# A nanobody against the helical face of CopZ

The site on CopZ, a copper chaperone from Mycobacterium, poses a problem of mixed chemistry. Much of it is a helical surface of alanine, glycine and proline, with a few larger hydrophobic side chains, bordered by serines, glutamates and a lysine. A binder has to cover the nonpolar part while leaving the polar groups with either water or a partner.

The target sequence is: MTTTILTLPGISSQMCKPAIEGIVAAIEGVAAVDVDVPAKTVTIIHRDNAARLVEAIEEEGFHVADTKMTANSTEVAIELSDYAI

The starting nanobody, of 124 residues, is: QVQLQESGGGLVQPGSSLRLSCAASGFTFSDHFMHWVRQAPGKGPEWVSSINGDGNFINYATSVKGRFSISRDNPSKTLYLQMNSLRPEDSAVYYCARLRGGGDDDDELSPFYRGQGTQVTVSS

Predicted structure:
């Protein structure tokens, strides 16, 4: 698993969070997603490379200004239960 | 250009059902996620539901899950929201929306293409 943090300057309101999270969550290989509206970032835990993530986001009208990737090892324990409905 | 037109709103009693429709034009409808958002007078907007282009990925706000059903008909370029078991707190203007990116921090709906909206009023 890889953790990718994308910076989307076009994130402007809390309405972006559920919409972008839906777009990303629909991509095969995505295990988790979190949009941080004040930071204008999307944090994604996924397998496969990040190119499909960037493409899907840009197809929906958001420019990706920065990409930061870290390899997920077994050490990465993200508390994603807080994003569950 | 992108055009969205909502319809099907009305004044109903609690427990009633309504079906909203949205006619889309000016873009390849089947290529895009579509959303329903709503806004009550004097309140911030609220995301309601999303559906992907193929219609096989759907998500709902917790407040409507189990009561609302989103669907789309790609040949007719139409988005739907079936609203069942309506409550007074569902009263709002409902917007059909496509995400566009960018926007103005002062306008929470500016990240979306949207129509004029359709009013839903649930009142005893």
């Amino acid at each position: 698993m890889t953790t990718t943090i994308l910076t989307l300057p076009g994130i402007s309101s809390q309405m972006c969070k559920p919409a972008i999270e839906g777009i990303v969550a629909a991509i095969e290989g995505v295990a988790a997603v979190d949009v941080d509206v004040p930071a204008k970032t999307v944090t994604i835990i996924h397998r496969d490379n990040a190119a499909r993530l960037v493409e899907a986001i840009e197809e929906e009208g958001f420019h990706v200004a920065d990409t930061k990737m870290t390899a997920n090892s077994t050490e990465v324990a993200i508390e994603l239960s807080d994003y569950a409905i | 250009q992108v055009q969205l037109q909502e319809s099907g709103g009305g004044l109903v009693q609690p427990g009633s059902s309504l079906r909203l429709s949205c006619a889309a034009s000016g873009f390849t409808f089947s290529d895009h996620f579509m959303h329903w958002v709503r806004q009550a007078p004097g309140k911030g907007p609220e995301w309601v539901s999303s559906i992907n282009g193929d219609g096989n990925f759907i998500n709902y706000a917790t407040s409507v899950k189990g009561r609302f059903s989103i669907s789309r008909d790609n040949p007719s370029k139409t988005l739907y929201l079936q609203m069942n078991s309506l409550r007074p707190e569902d009263s709002a203007v409902y917007y059909c929306a496509r995400l566009r990116g960018g926007g103005d921090d002062d306008d929470e709906l500016s990240p979306f293409y949207r129509g004029q909206g359709t009013q839903v009023t649930v009142s005893s």

All structures and binding effects described here are computed, and none is measured. Numbering runs sequentially along each chain and follows no antibody scheme. Each round applies swaps chosen by a script to the baseline, meaning the best design so far.

In the starting model, the binder's framework residues V37 and P45 rest against target M15, H35 against target A19, and W47 against target P18. In CDR1, F33 covers target G22, I23, A26 and E60, while F57 in CDR2 lies over target G22, A25 and A26. CDR3 supplies nonpolar contacts through L99, P111 and F112, and its backbone hydrogen-bonds to the target loop containing G10, S12 and S13.

## CDR1 and CDR2 along the target helices

Round 1 places F57W in the baseline, and the swap seems inconsequential for predicted binding. The tryptophan keeps the phenylalanine's contacts with target G22 and A26 but loses the one with A25. These small residues apparently offer a larger ring little extra to hold, and F57 stays.

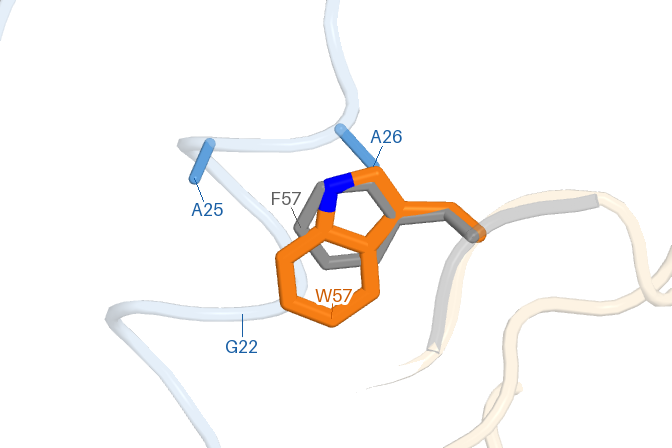
F57W near target G22, A25 and A26, with the old side chain in gray, the new one in orange and target residues in blue. Here and below, any dashes link polar atoms that lie close in one sampled model; only those that persist from model to model count as bonds in the text.

If H32R/F33H/E108D is made, as in round 2, binding is predicted to be better. Binder H32 only grazes target E59 and E60, whereas R32 lies against E60, forms a salt bridge with it and hydrogen-bonds to its backbone. Binder H33 gives up target G22 and A26, keeps I23 and E60, and adds a side-chain hydrogen bond to E60. Binder D108 meets target S13 just as the glutamate does.

Pairing an acidic edge with a cation and a hydrogen-bond donor is a plausible source of the gain, although the round isolates none of the swaps. All three enter the baseline.

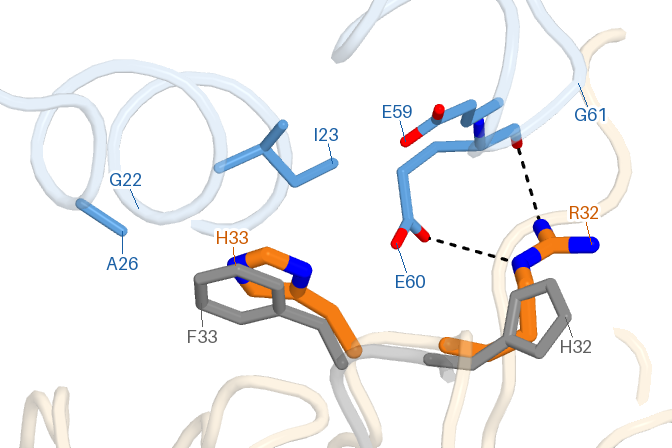
F33H and H32R with target G22, I23, A26, E59, E60 and G61.

## CDR1 and CDR3 around target E60 to F62

In round 3, H33Y/N56S/G101A makes predicted binding far weaker. In the baseline, H33 engages target I23 and E60, N56 has no lasting contact, and G101 brushes target G10, G61 and F62. The variant cannot be placed reliably on CopZ, so its contacts are unknown. Added bulk at binder position 33 or 101 could be responsible, but the effects cannot be separated. None of the swaps is kept.

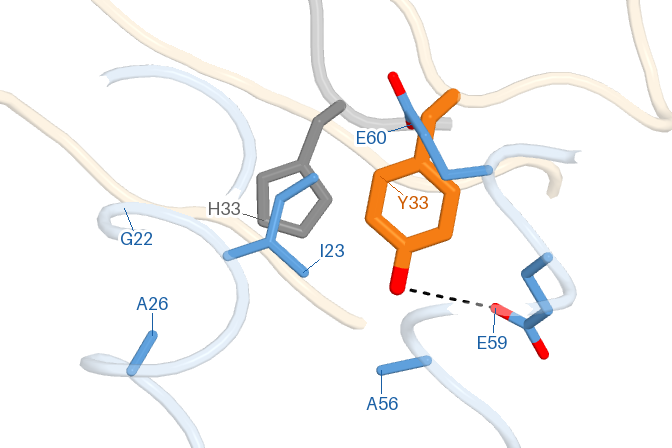
H33Y among target G22, I23, A26, A56, E59 and E60.

The G101L variant of round 4 is predicted to associate far less readily than the baseline. A glycine that lightly touches target G10, G61 and F62 becomes a bulky leucine, and no dependable bound arrangement emerges. The loop may pass too close to CopZ to fit that side chain, or it may need a backbone shape that favors glycine. Either reading also fits the previous round, and G101 stays.

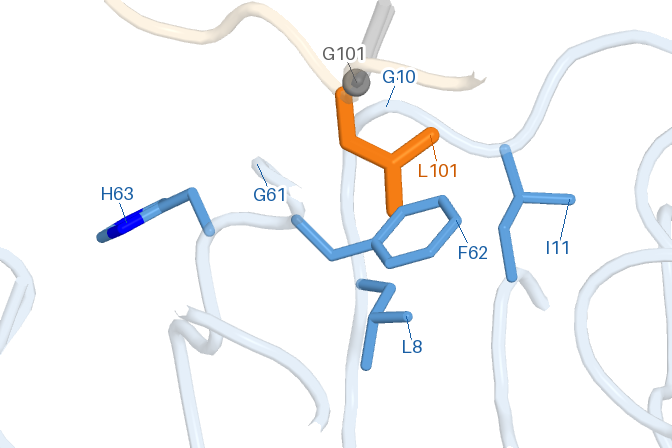
G101L beside target L8, G10, I11, G61, F62 and H63.

With D31K in round 5, the computed affinity for CopZ rises. Both the aspartate and the lysine have only marginal contact with target E60, and binder H33 loses its side-chain hydrogen bond to that glutamate, so direct contacts do not explain the gain. Replacing a negative charge with a positive one near an acidic patch may improve longer-range electrostatics. K31 is carried forward.

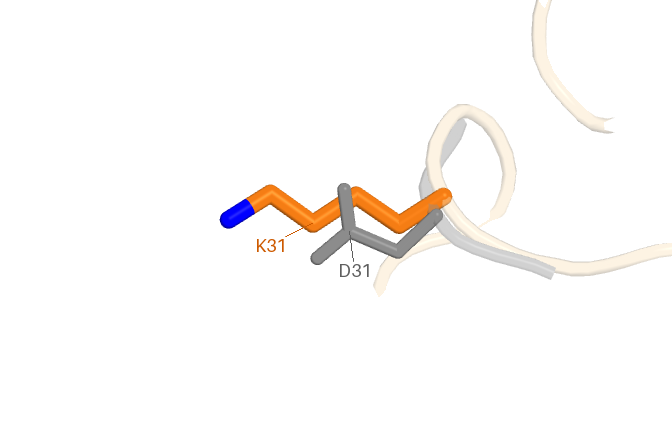
D31K on the binder, with no target residue close enough to be drawn.

## The nonpolar surface from target M15 to A26

Round 6 tests F57Y, and the variant is predicted to bind less tightly than the baseline. Here F57 rests on target A25 and A26, and the tyrosine reaches G22 as well. The wider footprint does not help, perhaps because the hydroxyl sits by a surface with no polar side chain to receive it. F57 is retained.

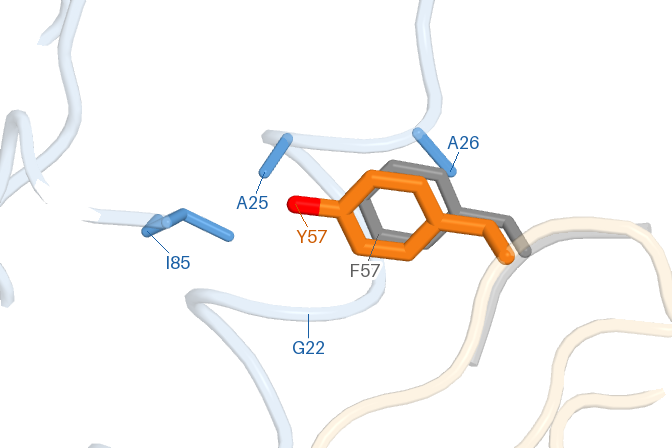
F57Y with target G22, A25, A26 and I85.

Placed in the baseline in round 7, L99I appears strongly unfavorable to modelled binding. Both isomers contact target A19 and F62, although binder D108 no longer nestles against target S13. Isoleucine branches closer to the backbone, which may shift CDR3 even though size and hydrophobicity are preserved. The baseline keeps L99.

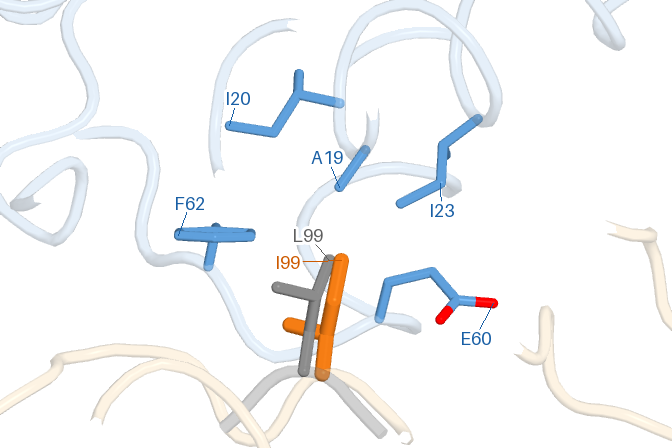
L99I among target A19, I20, I23, E60 and F62.

If F112V is made, as in round 8, binding is expected to be much poorer. Binder F112 spans target M15 and A19, and with valine the model settles on no trustworthy complex. A short, branched side chain probably cannot replace the broad face of the ring. The swap is dropped.

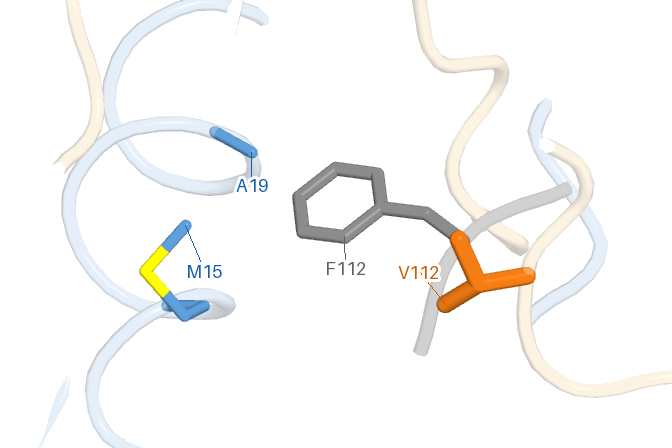
F112V laid onto the earlier design's pose, next to target M15 and A19.

## CDR3 and the polar rim

In round 9, G103S makes computed binding much weaker. The glycine skims target G10 and S12, while the serine holds no consistent contact. Further along the loop, binder D105 loses a salt bridge to target K40, and D108 loses its packing against target S13. Such losses away from the swap suggest a change in loop shape, and G103 remains.

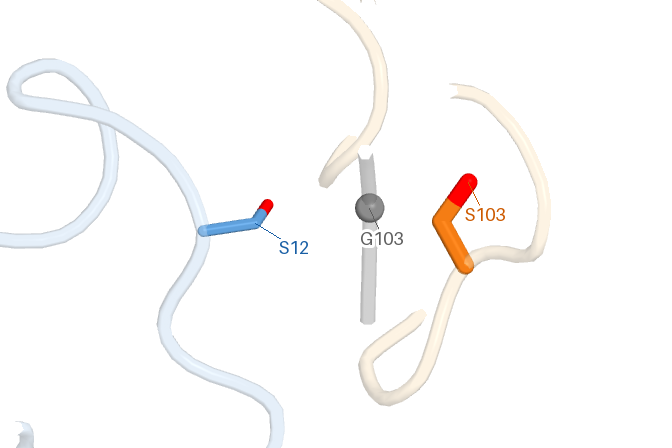
G103S beside target S12.

The R32Y/N59T/D105L variant of round 10 is predicted to associate far less readily than the baseline. It removes the charges behind the salt bridges from R32 to target E60 and from D105 to target K40, and it alters N59, which only grazes target G22. Its position on CopZ is too uncertain to give new contacts. Lost charge pairing is a reasonable explanation, but no single swap can be blamed, and all are discarded.

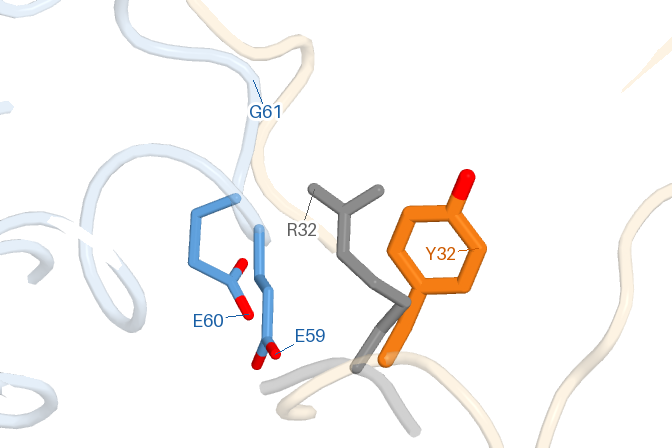
R32Y with target E59, E60 and G61.

With R100Q in round 11, predicted affinity falls sharply. The arginine has only a glancing contact with target G61, and the glutamine is similarly loose against target E60 and G61, so the contacts leave the drop unexplained. The positive charge may complement the acidic edge from a distance, or the arginine may support CDR3 itself. R100 stays.

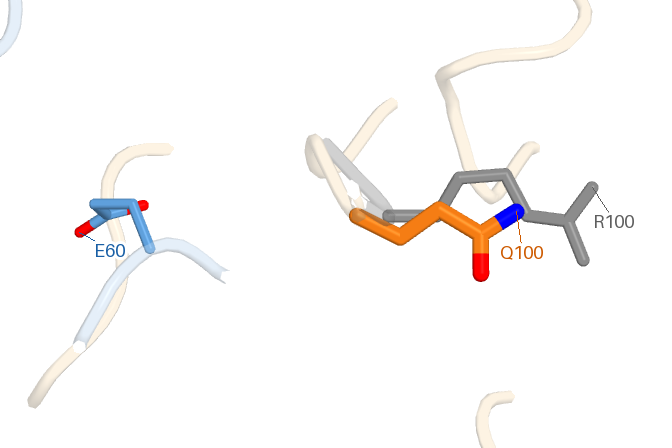
R100Q near target E60.

Round 12 tests S110D, and the variant is modelled as binding far less tightly than the baseline. The serine lightly touches target S12, whereas the aspartate lightly touches target M15. Binder P111 gains contact with target S13, but D108 loses both its packing and its backbone hydrogen bond there, and the bridge from D105 to target K40 disappears. Another carboxylate in an already acidic loop may rearrange it through repulsion. S110 is kept.

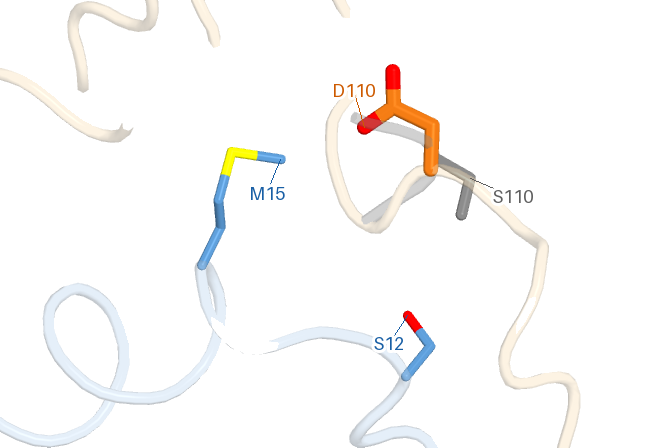
S110D with target S12 and M15.

## The patch at target M15 and A19

Introduced in round 13, F112M seems highly unfavorable to predicted binding. In place of the ring's contacts with target M15 and A19, there is no credible bound model to inspect. Methionine is hydrophobic and longer than valine, so the two results together suggest that this position needs the flat, rigid shape of phenylalanine as well as its nonpolar character. F112 remains.

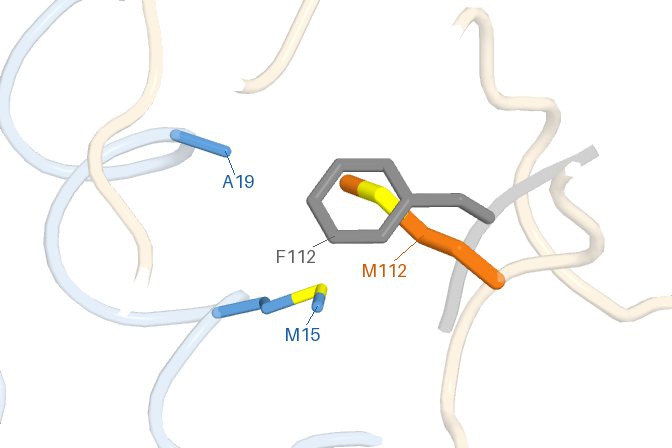
F112M beside target M15 and A19.

## CDR1, CDR2 and the edges of the site

If H33F is made, as in round 14, predicted binding is comparable to the baseline's. The restored phenylalanine regains target G22 and A26 and keeps the contacts with I23 and E60, including the hydrogen bond from its own backbone. H33 stays, but the tie suggests that the gain in round 2 owes more to H32R or E108D. That inference is tentative because the baseline now also carries K31.

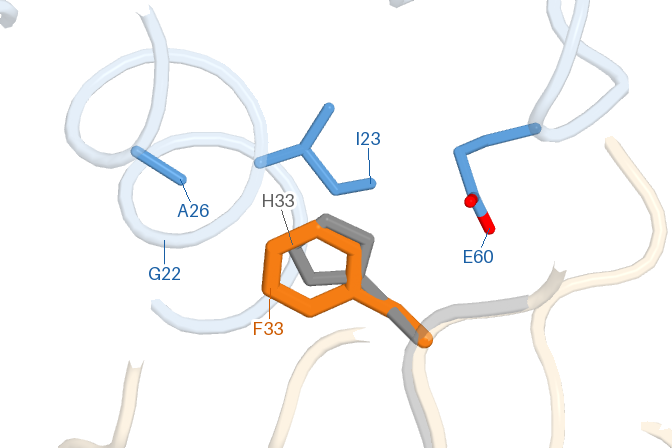
H33F with target G22, I23, A26 and E60.

In round 15, R32T/N59D/S110T makes modelled binding far weaker. Threonine has neither the reach nor the charge that R32 brings to target E60, while N59 and S110 only brush target G22 and S12, respectively. The variant yields no reliable placement. The result echoes round 10, but both rounds also change binder position 59 and a CDR3 residue, so neither isolates the arginine. The baseline is unchanged.

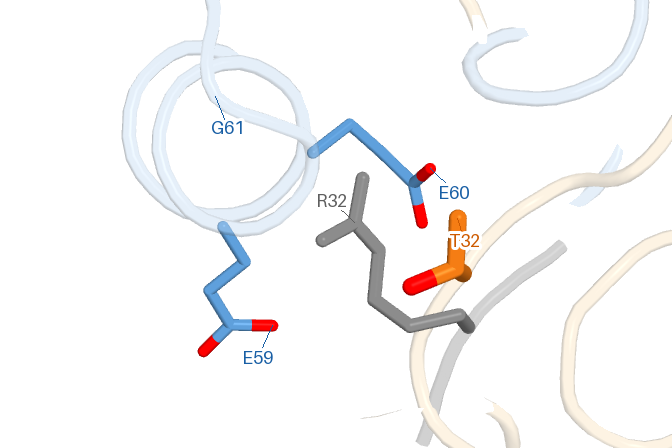
R32T near target E59, E60 and G61.

The I58T variant of round 16 is predicted to associate more readily than the baseline. Neither residue makes a persistent contact with CopZ, so the interface offers no direct explanation. A smaller, more polar side chain might adjust how CDR2 presents the neighboring F57, but that is conjecture. T58 joins the baseline.

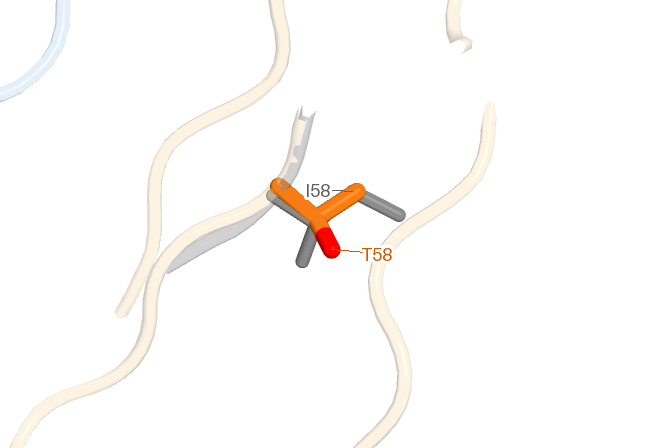
I58T on the binder, with no target residue near enough to be shown.

## The contact with target A19 and F62

With L99G in round 17, computed affinity falls steeply. Glycine removes the side chain that meets target A19 and F62, and the complex can no longer be modelled with confidence. Taken with L99I, this suggests that the position needs both nonpolar bulk and the particular shape of leucine. L99 is retained.

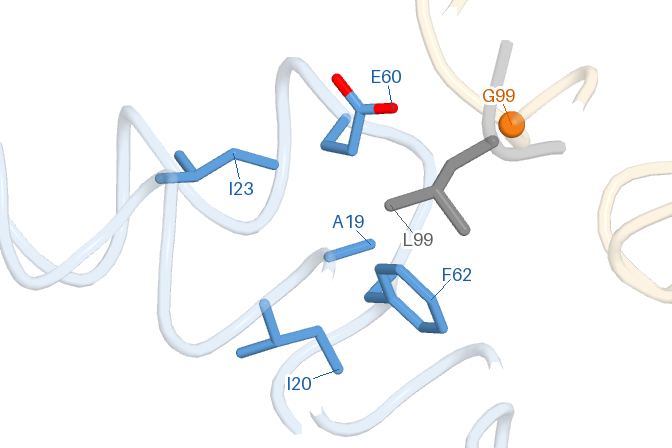
L99G among target A19, I20, I23, E60 and F62.

## The interface as a whole

The best design overall is the baseline from round 16, which carries D31K/H32R/F33H/I58T/E108D. It is predicted to bind far better than the starting nanobody, and its interface is modelled with confidence.

Its sequence is: QVQLQESGGGLVQPGSSLRLSCAASGFTFSKRHMHWVRQAPGKGPEWVSSINGDGNFTNYATSVKGRFSISRDNPSKTLYLQMNSLRPEDSAVYYCARLRGGGDDDDDLSPFYRGQGTQVTVSS

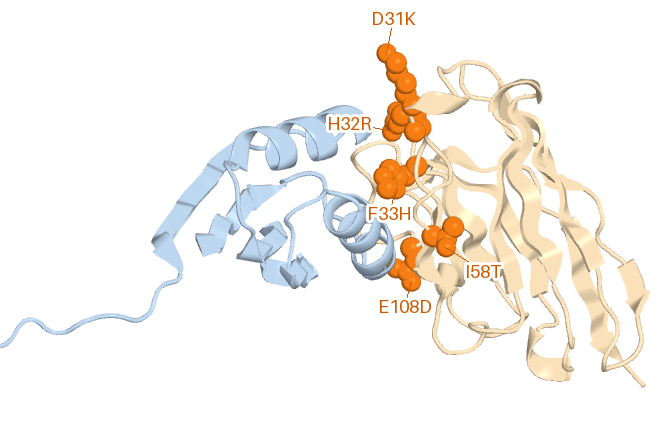
The whole final complex, with CopZ in pale blue, the binder in pale orange and the side chains that differ from the start as orange spheres.

The predictions favor a closely fitted nonpolar center, with leucine at binder position 99 against target A19 and F62, and phenylalanine at 112 against target M15 and A19. Even the hydrophobic replacements tried at these positions are costly. Binder H35, V37, P45, W47 and P111 complete the cover over target M15, C16, P18 and A19, though no round varies them. At binder position 57, over the target's alanines, phenylalanine and tryptophan fare about equally and tyrosine fares worse.

Near target E60, the predictions favor positive charge on the binder, with R32 in direct contact and K31 and R100 at the margin. Position 33 accepts histidine or phenylalanine, each of which meets target I23 and hydrogen-bonds to E60 through its backbone. Threonine is preferred to isoleucine at binder position 58, for reasons the contacts do not reveal.

In CDR3, the predictions favor keeping G101, G103 and S110, along with the hydrogen bond from the backbone of residue 108 to target S13. The changes they argue against are side chains on those glycines, an acid at 110 and loss of the arginine at 100, even though all of these residues scarcely touch CopZ.